# Minibinder mutations against a Bacteroidota/Chlorobiota putative restriction endonuclease domain

This site asks a binder to cover a hydrophobic surface while satisfying the polar side chains and strand backbone around it. The target is a putative restriction endonuclease domain-containing protein from the Bacteroidota/Chlorobiota group. All structures and effects described here are computed, not measured.

Target sequence: MQIHFEHPLSDAGFAALCQENDTLHIEQNPDGSLLIMSPTGGLSGARNTRIMRYLDEWAEDDGTGIAFDSSTMFRLPNGAHRMPDAAWVQRERYLALTEDERAGFVPLAPDFVIELRSPTDPLHALKHKMNEYVRAGVRLGWLIDPQTETVTTYTPDDPPEVLDRPDRVTANTVVEGFTLPMKRIWDPLGTA

Starting binder: MKIEKGKKKLSLNPGDFKSLSEFRAFIEEFLKENGADNEDLIKFFVQLFFYMPGNDSSFIIIA

Structure prediction before any mutation:
């Protein structure tokens, strides 16, 4: 669901609306319009849990950045407010923020994002969002599509690359050496 | 203030409503017709009613 305003909400108005409606997933486009998304389904939640487990474990062992879950709001330089399914930010960039900025909406583009396609997400809308991330300063993005069992890699300097039914995906930049095993993301119940 | 049937599109000015109850009833009908009827969305639109300028500001809902 989208909401377009004649006069966009102030930053304070948007933040208050999000705080008062904390059961809704609300994003804001660069033009000030709102995107209200459906609640996460059970299988998508199980897949997201696996993604966050592997990313956070790697980030802790590596020590150069911080992982964030799907509840984290990022304020992008283009004016958008986005909640990626997973994000990673270089430690120095996050620690350079003020205490208030670290406690609230994070006023930067993450270095790395993962978007997991749910059954209700149009593919063209997610592809558009991935391109927006990269234009806003995200250096690596993965779009994970369980419907086709594909992972699409987004970077600033190259066309998107589609990986067909990978067993694992390894980052060669940004989060270099991070490896995501795909078996339980494709089959979260382990029944195949 | 008009519902466009089959387009899943609604243009609103909160200042066109006599009361919050009238606005709430209108939104509930629109959300129900578009398969988006839930209390969290209704609460959201009720709160949006209070954050909008009451006389010269409108918004468009695309369901």

The binder's second helix lies across target I3, F5, L17 and L24, beside the polar E20, N21 and T23. Its third strand pairs with the backbone of target Q2 and H4. Mutations are always in the binder, and each mutant is built on and compared with the running best, initially the starting design.

## Q47M/L48E/I60T

This mutant is predicted to weaken binding. Helix residue 48 gives up packing on target I3 and F5, and although the glutamate reaches target L17 and hydrogen-bonds to N21, it sits near the like-charged E20, a plausible penalty. M47 loses the contact with target E20, while T60 preserves strand pairing.

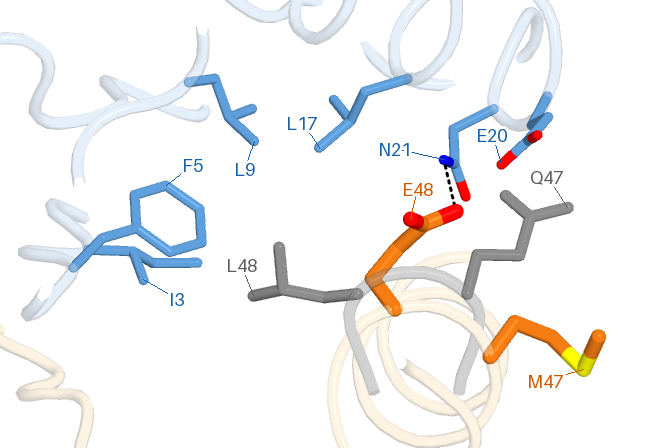
Binder L48E and Q47M near target I3, F5, L17, E20 and N21, with old side chains gray, new ones orange and target residues blue. In every panel, a dashed line is a polar contact in that particular model; the description keeps to bonds found in a majority of the models.

## D40L/F59Y/I60P/I62Q

The modelled interface deteriorates. Proline has no amide hydrogen to offer a neighboring strand, which may explain why positions 59, 60 and 62 all disengage. The pose shifts, and binder K8 and L10 pair with the target strand instead. L40 forfeits the hydrogen bond to target T23.

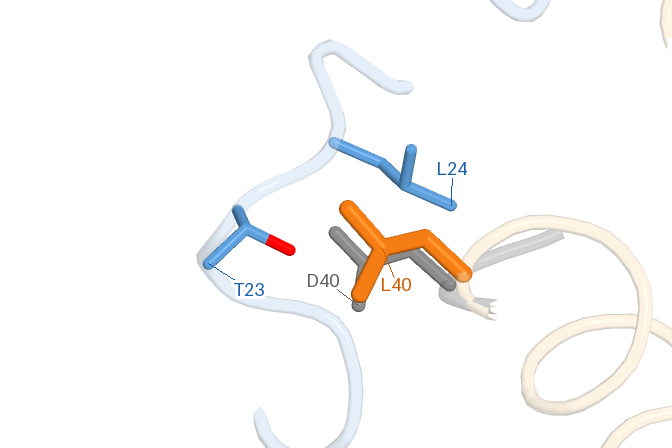
Binder D40L beside target T23 and L24.

## L31K/F44M/Q47N

The combination is computed to be strongly unfavorable and yields no reliable pose. Previously L31 touched target M1, Q47 lay against E20, and F44 covered a hydrophobic patch including I3, L17, L24 and I36. The loss cannot be assigned to any one mutation.

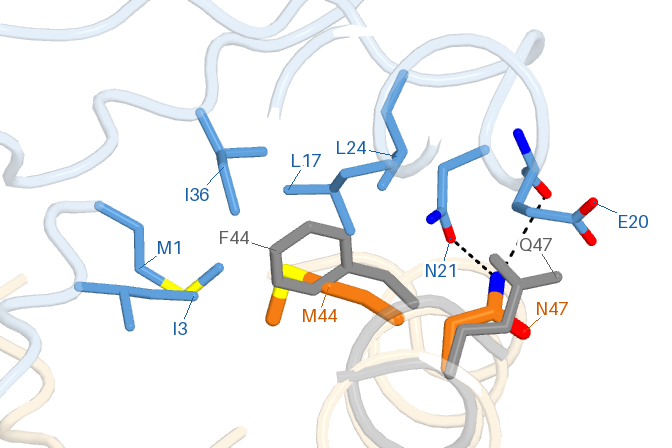
Binder F44M and Q47N with target I3, L17, E20, N21, L24 and I36.

## L31F/L48K/F59Y/I62Q

These mutations are predicted to destabilize the complex severely, leaving its geometry uncertain. L48 and F59 both covered target I3 and F5, and I62 lay on H4. Adding charged or polar groups at all three positions is a likely cost.

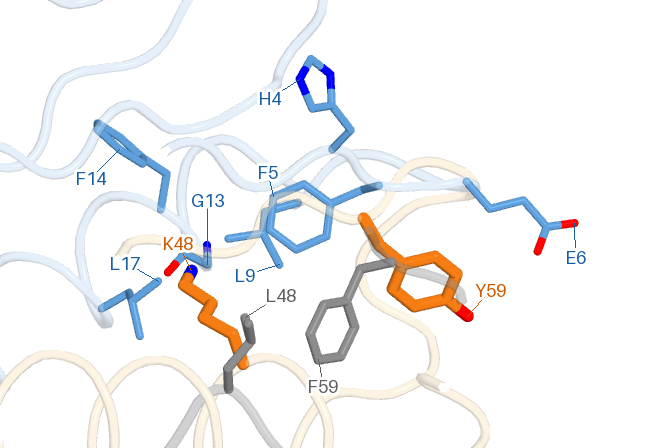
Binder F59Y and L48K, laid onto the earlier design's pose, near target H4, F5, E6 and L17.

## F44L/S57Q/S58L

This mutant is predicted to strengthen binding and becomes the running best. The smaller L44 retains target L17, N21, L24 and I36 but releases I3, I26 and L34. In the loop, Q57 takes over backbone bonding to target E6, and L58 replaces F59 against target F5. The rearranged loop may supply the gain, though no mutant isolates it.

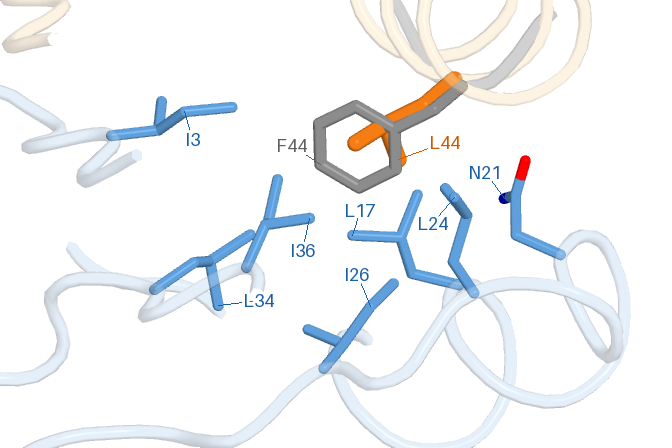
Binder F44L among target I3, L17, N21, L24, I26, L34 and I36.

## Y51Q/N55K/I60T

Binding is predicted to weaken. Helix residue Y51 packed on target L17 and hydrogen-bonded to E20; glutamine does neither, suggesting that the ring's reach matters. K55 finds no lasting partner, and T60 trades packing on target M1 for backbone pairing with H4.

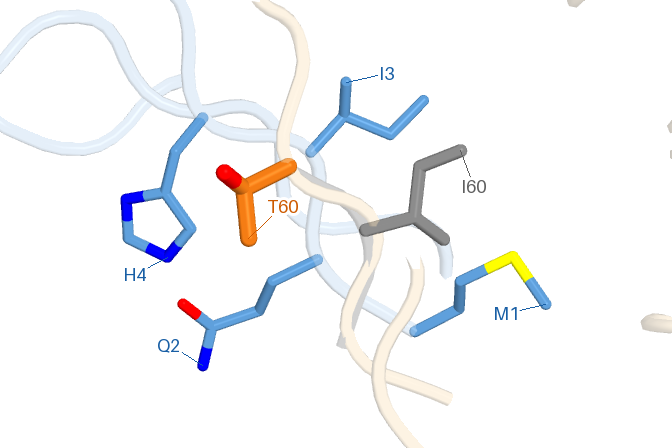
Binder I60T beside target M1, Q2, I3 and H4.

## F45Y/N55R/D56G/F59L

The change is computed to be unfavorable. R55 gains extensive contact with the target from F5 to L9, and Y45 still covers target M1 and I3. However, G56 loses aspartate's hold on target H7, L59 stops packing on H4, and binder M52 leaves F5. These losses may outweigh the new contacts.

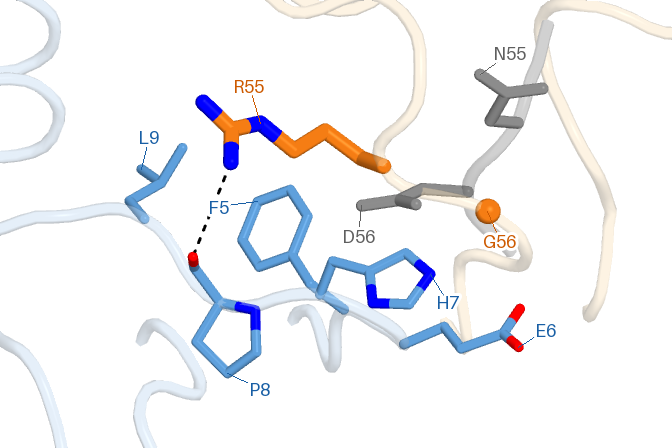
Binder N55R and D56G along target F5 to L9, with the old binder laid onto the new pose.

## L41F/Q47T/M52L

These mutations are predicted to stabilize the complex and are carried forward. F41 meets the same target residues as leucine, M1, L24 and I36, perhaps filling the space better. T47 keeps a hydrogen bond to target N21 and adds packing on L17 and E20, which suits a side chain bearing both a hydroxyl and a methyl. L52 stays on target F5.

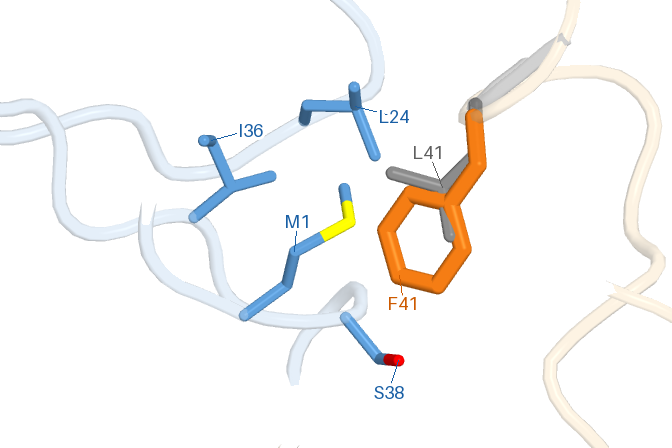
Binder L41F near target M1, L24, I36 and S38.

## K9R/D40L/F59I/I60T

The modelled interface improves, giving a new running best. L40 exchanges a hydrogen bond to target T23 for packing across T23, L24 and P39. I59 turns to target F5 while T60 pairs with H4, and binder Q57 bonds to the backbone of target E6 and H7. R9 makes no lasting contact. Both D40L and I60T appeared in unfavorable mutants, so their value may depend on accompanying changes.

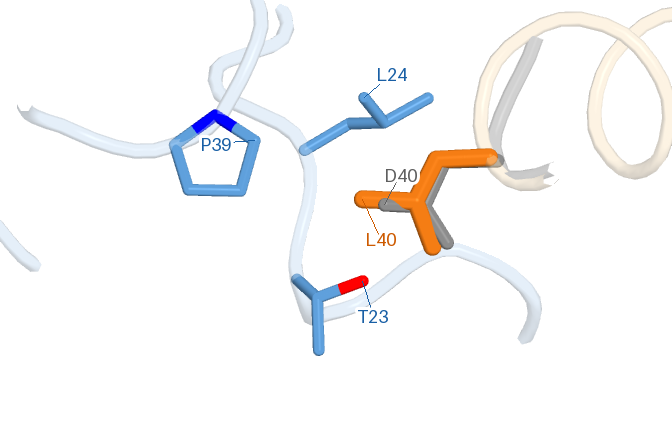
Binder D40L with target T23, L24 and P39.

## L48Y/I59T/I62T

Predicted binding weakens sharply, and no dependable pose emerges. Tyrosine may be too bulky and polar for L48's place between target F5 and L17. The threonines also reduce the hydrophobic surface that lay against target F5 and H4.

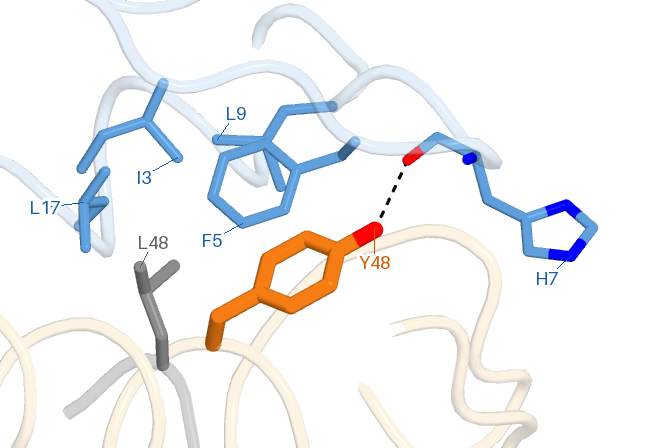
Binder L48Y among target I3, F5, H7, L9 and L17.

## K5V/I42L/I62T

This mutant is computed to be highly unfavorable. T62 still pairs with target Q2 but no longer packs on H4, and the helix loses contacts with target M1, N21 and L24. Binder positions 5 and 42 have no persistent target contact before or after, so an effect on the binder's own fold is possible. The contacts do not fully explain so large a drop.

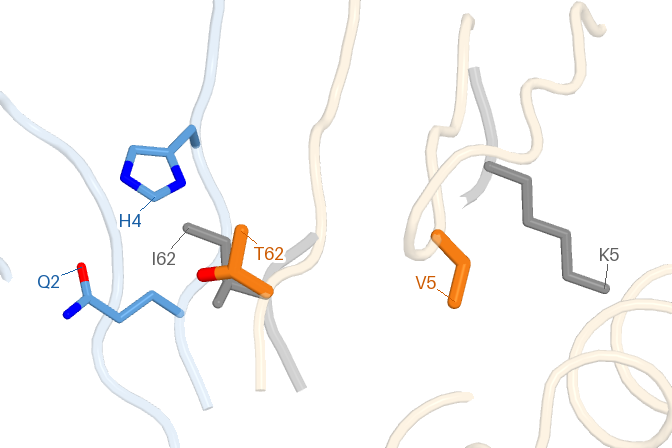
Binder I62T and K5V, with target Q2 and H4.

## L31M/L40V/Q57H

The modelled interface deteriorates greatly. The shorter V40 only grazes target L24 and P39, and H57 touches target E6 and H7 without glutamine's hydrogen bonds to their backbone. M31 gains packing on target M1, apparently too little to compensate.

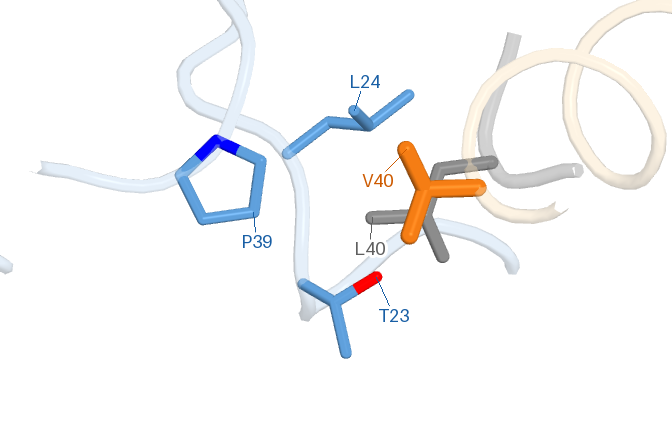
Binder L40V beside target T23, L24 and P39.

## N38T/G54D/A63I

The mutant is predicted to strengthen binding and becomes the running best. T38 has no stable target contact, while D54 and I63 merely brush target H7 and M1. Any benefit is probably indirect: binder L40 now reaches target S38, L48 reaches L9, and P53 rests on H7, although I62 leaves H4.

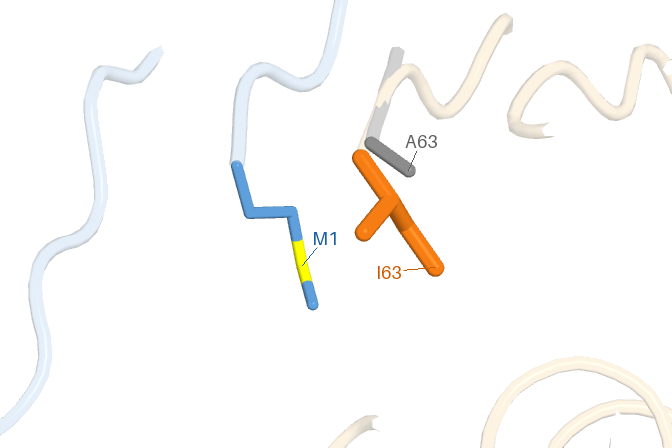
Binder A63I next to target M1.

## K43R/F45I/L52V

These substitutions are predicted to destabilize the complex. R43 keeps the hydrogen bond to target E20's backbone but loses lysine's packing there. I45 holds target M1 without I3, and V52 leaves target L9 and scarcely reaches F5. The smaller side chains probably underfill this surface.

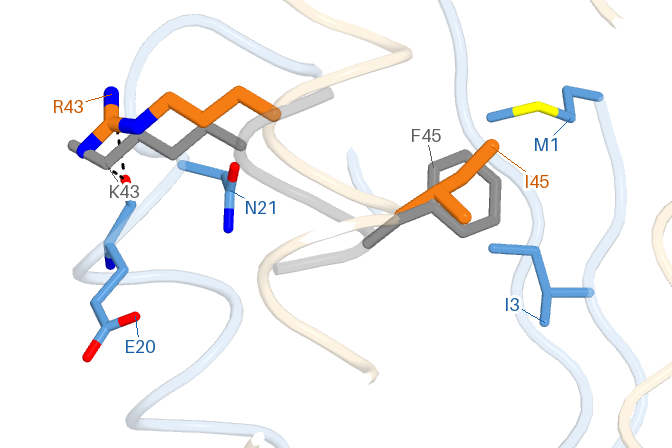
Binder K43R and F45I with target M1, I3, E20 and N21.

## E29K/F45L/Q57F

A large weakening of binding is predicted. F57 packs on target F5, but its side chain cannot hydrogen-bond to the backbone of E6 and H7, and neighboring binder residues withdraw from target H7 and L9. L45, like isoleucine before it, misses target I3. K29 stays clear of the target.

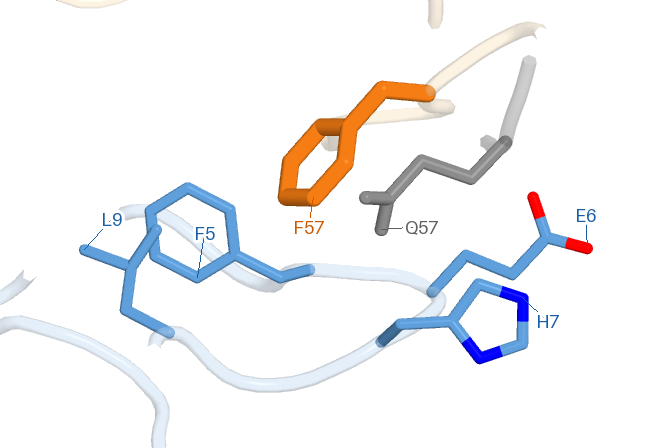
Binder Q57F near target F5, E6, H7 and L9.

## L31K/F45L/L48Y

This combination is computed to be very unfavorable, with no trustworthy pose. It removes the ring covering target M1 and I3 and may crowd the space between target F5, L9 and L17. L31 only skimmed target M1, so lysine there might instead disturb the binder's own packing.

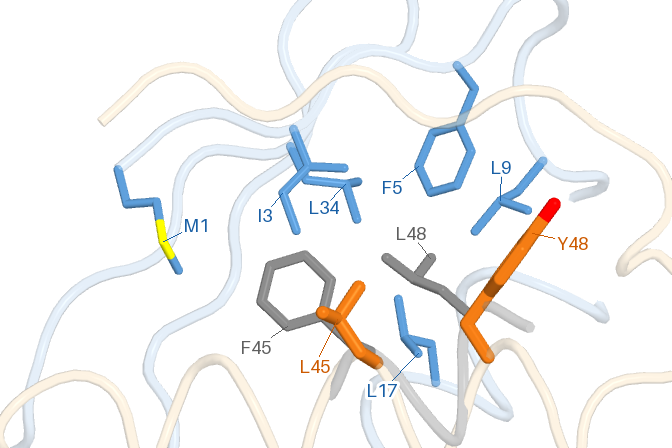
Binder L48Y and F45L among target M1, I3, F5, L9, L17 and L34.

## What the predictions favor

The best design overall is the N38T/G54D/A63I mutant, which also carries F44L/S57Q/S58L, L41F/Q47T/M52L and K9R/D40L/F59I/I60T. It is predicted to bind far more strongly than the start, with a confidently modelled interface.

Final binder: MKIEKGKKRLSLNPGDFKSLSEFRAFIEEFLKENGADTELFIKLFVTLFFYLPDNDQLITIII

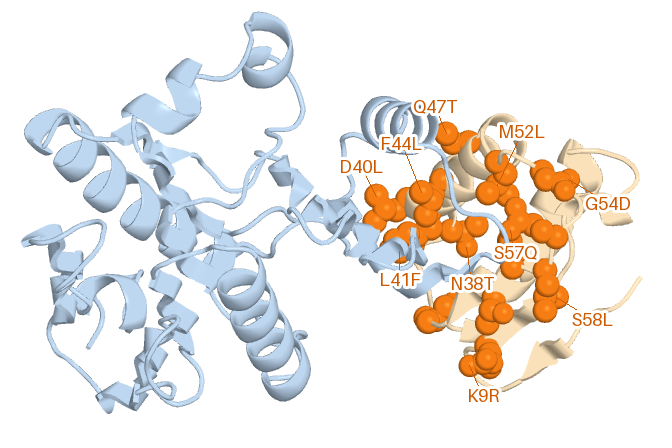
The final complex, with the target pale blue, the binder pale orange and side chains that differ from the start as orange spheres.

Because mutations came in groups, the preferences at individual positions are inferences. The predictions favor a continuous hydrophobic face: binder L40, F41 and L44 around target L24, F45 over target M1 and I3, and L48 and L52 against target F5 and L9. At the polar edge, they favor binder K43 and T47 bonding to target E20's backbone and to N21, with Y51 retained alongside.

Along the target's N-terminal strand and loop, the models favor backbone pairing from binder positions 58, 60 and 62, isoleucine at 59 and 62, and a glutamine at 57 that bonds to the backbone of target E6 and H7.

The changes to avoid, all found only in mutants with weaker predicted binding, are charge or tyrosine at binder position 48, smaller side chains at 45, valine at 40 or 52, rings at 57, proline at 60, polar residues at 62 and replacement of L31.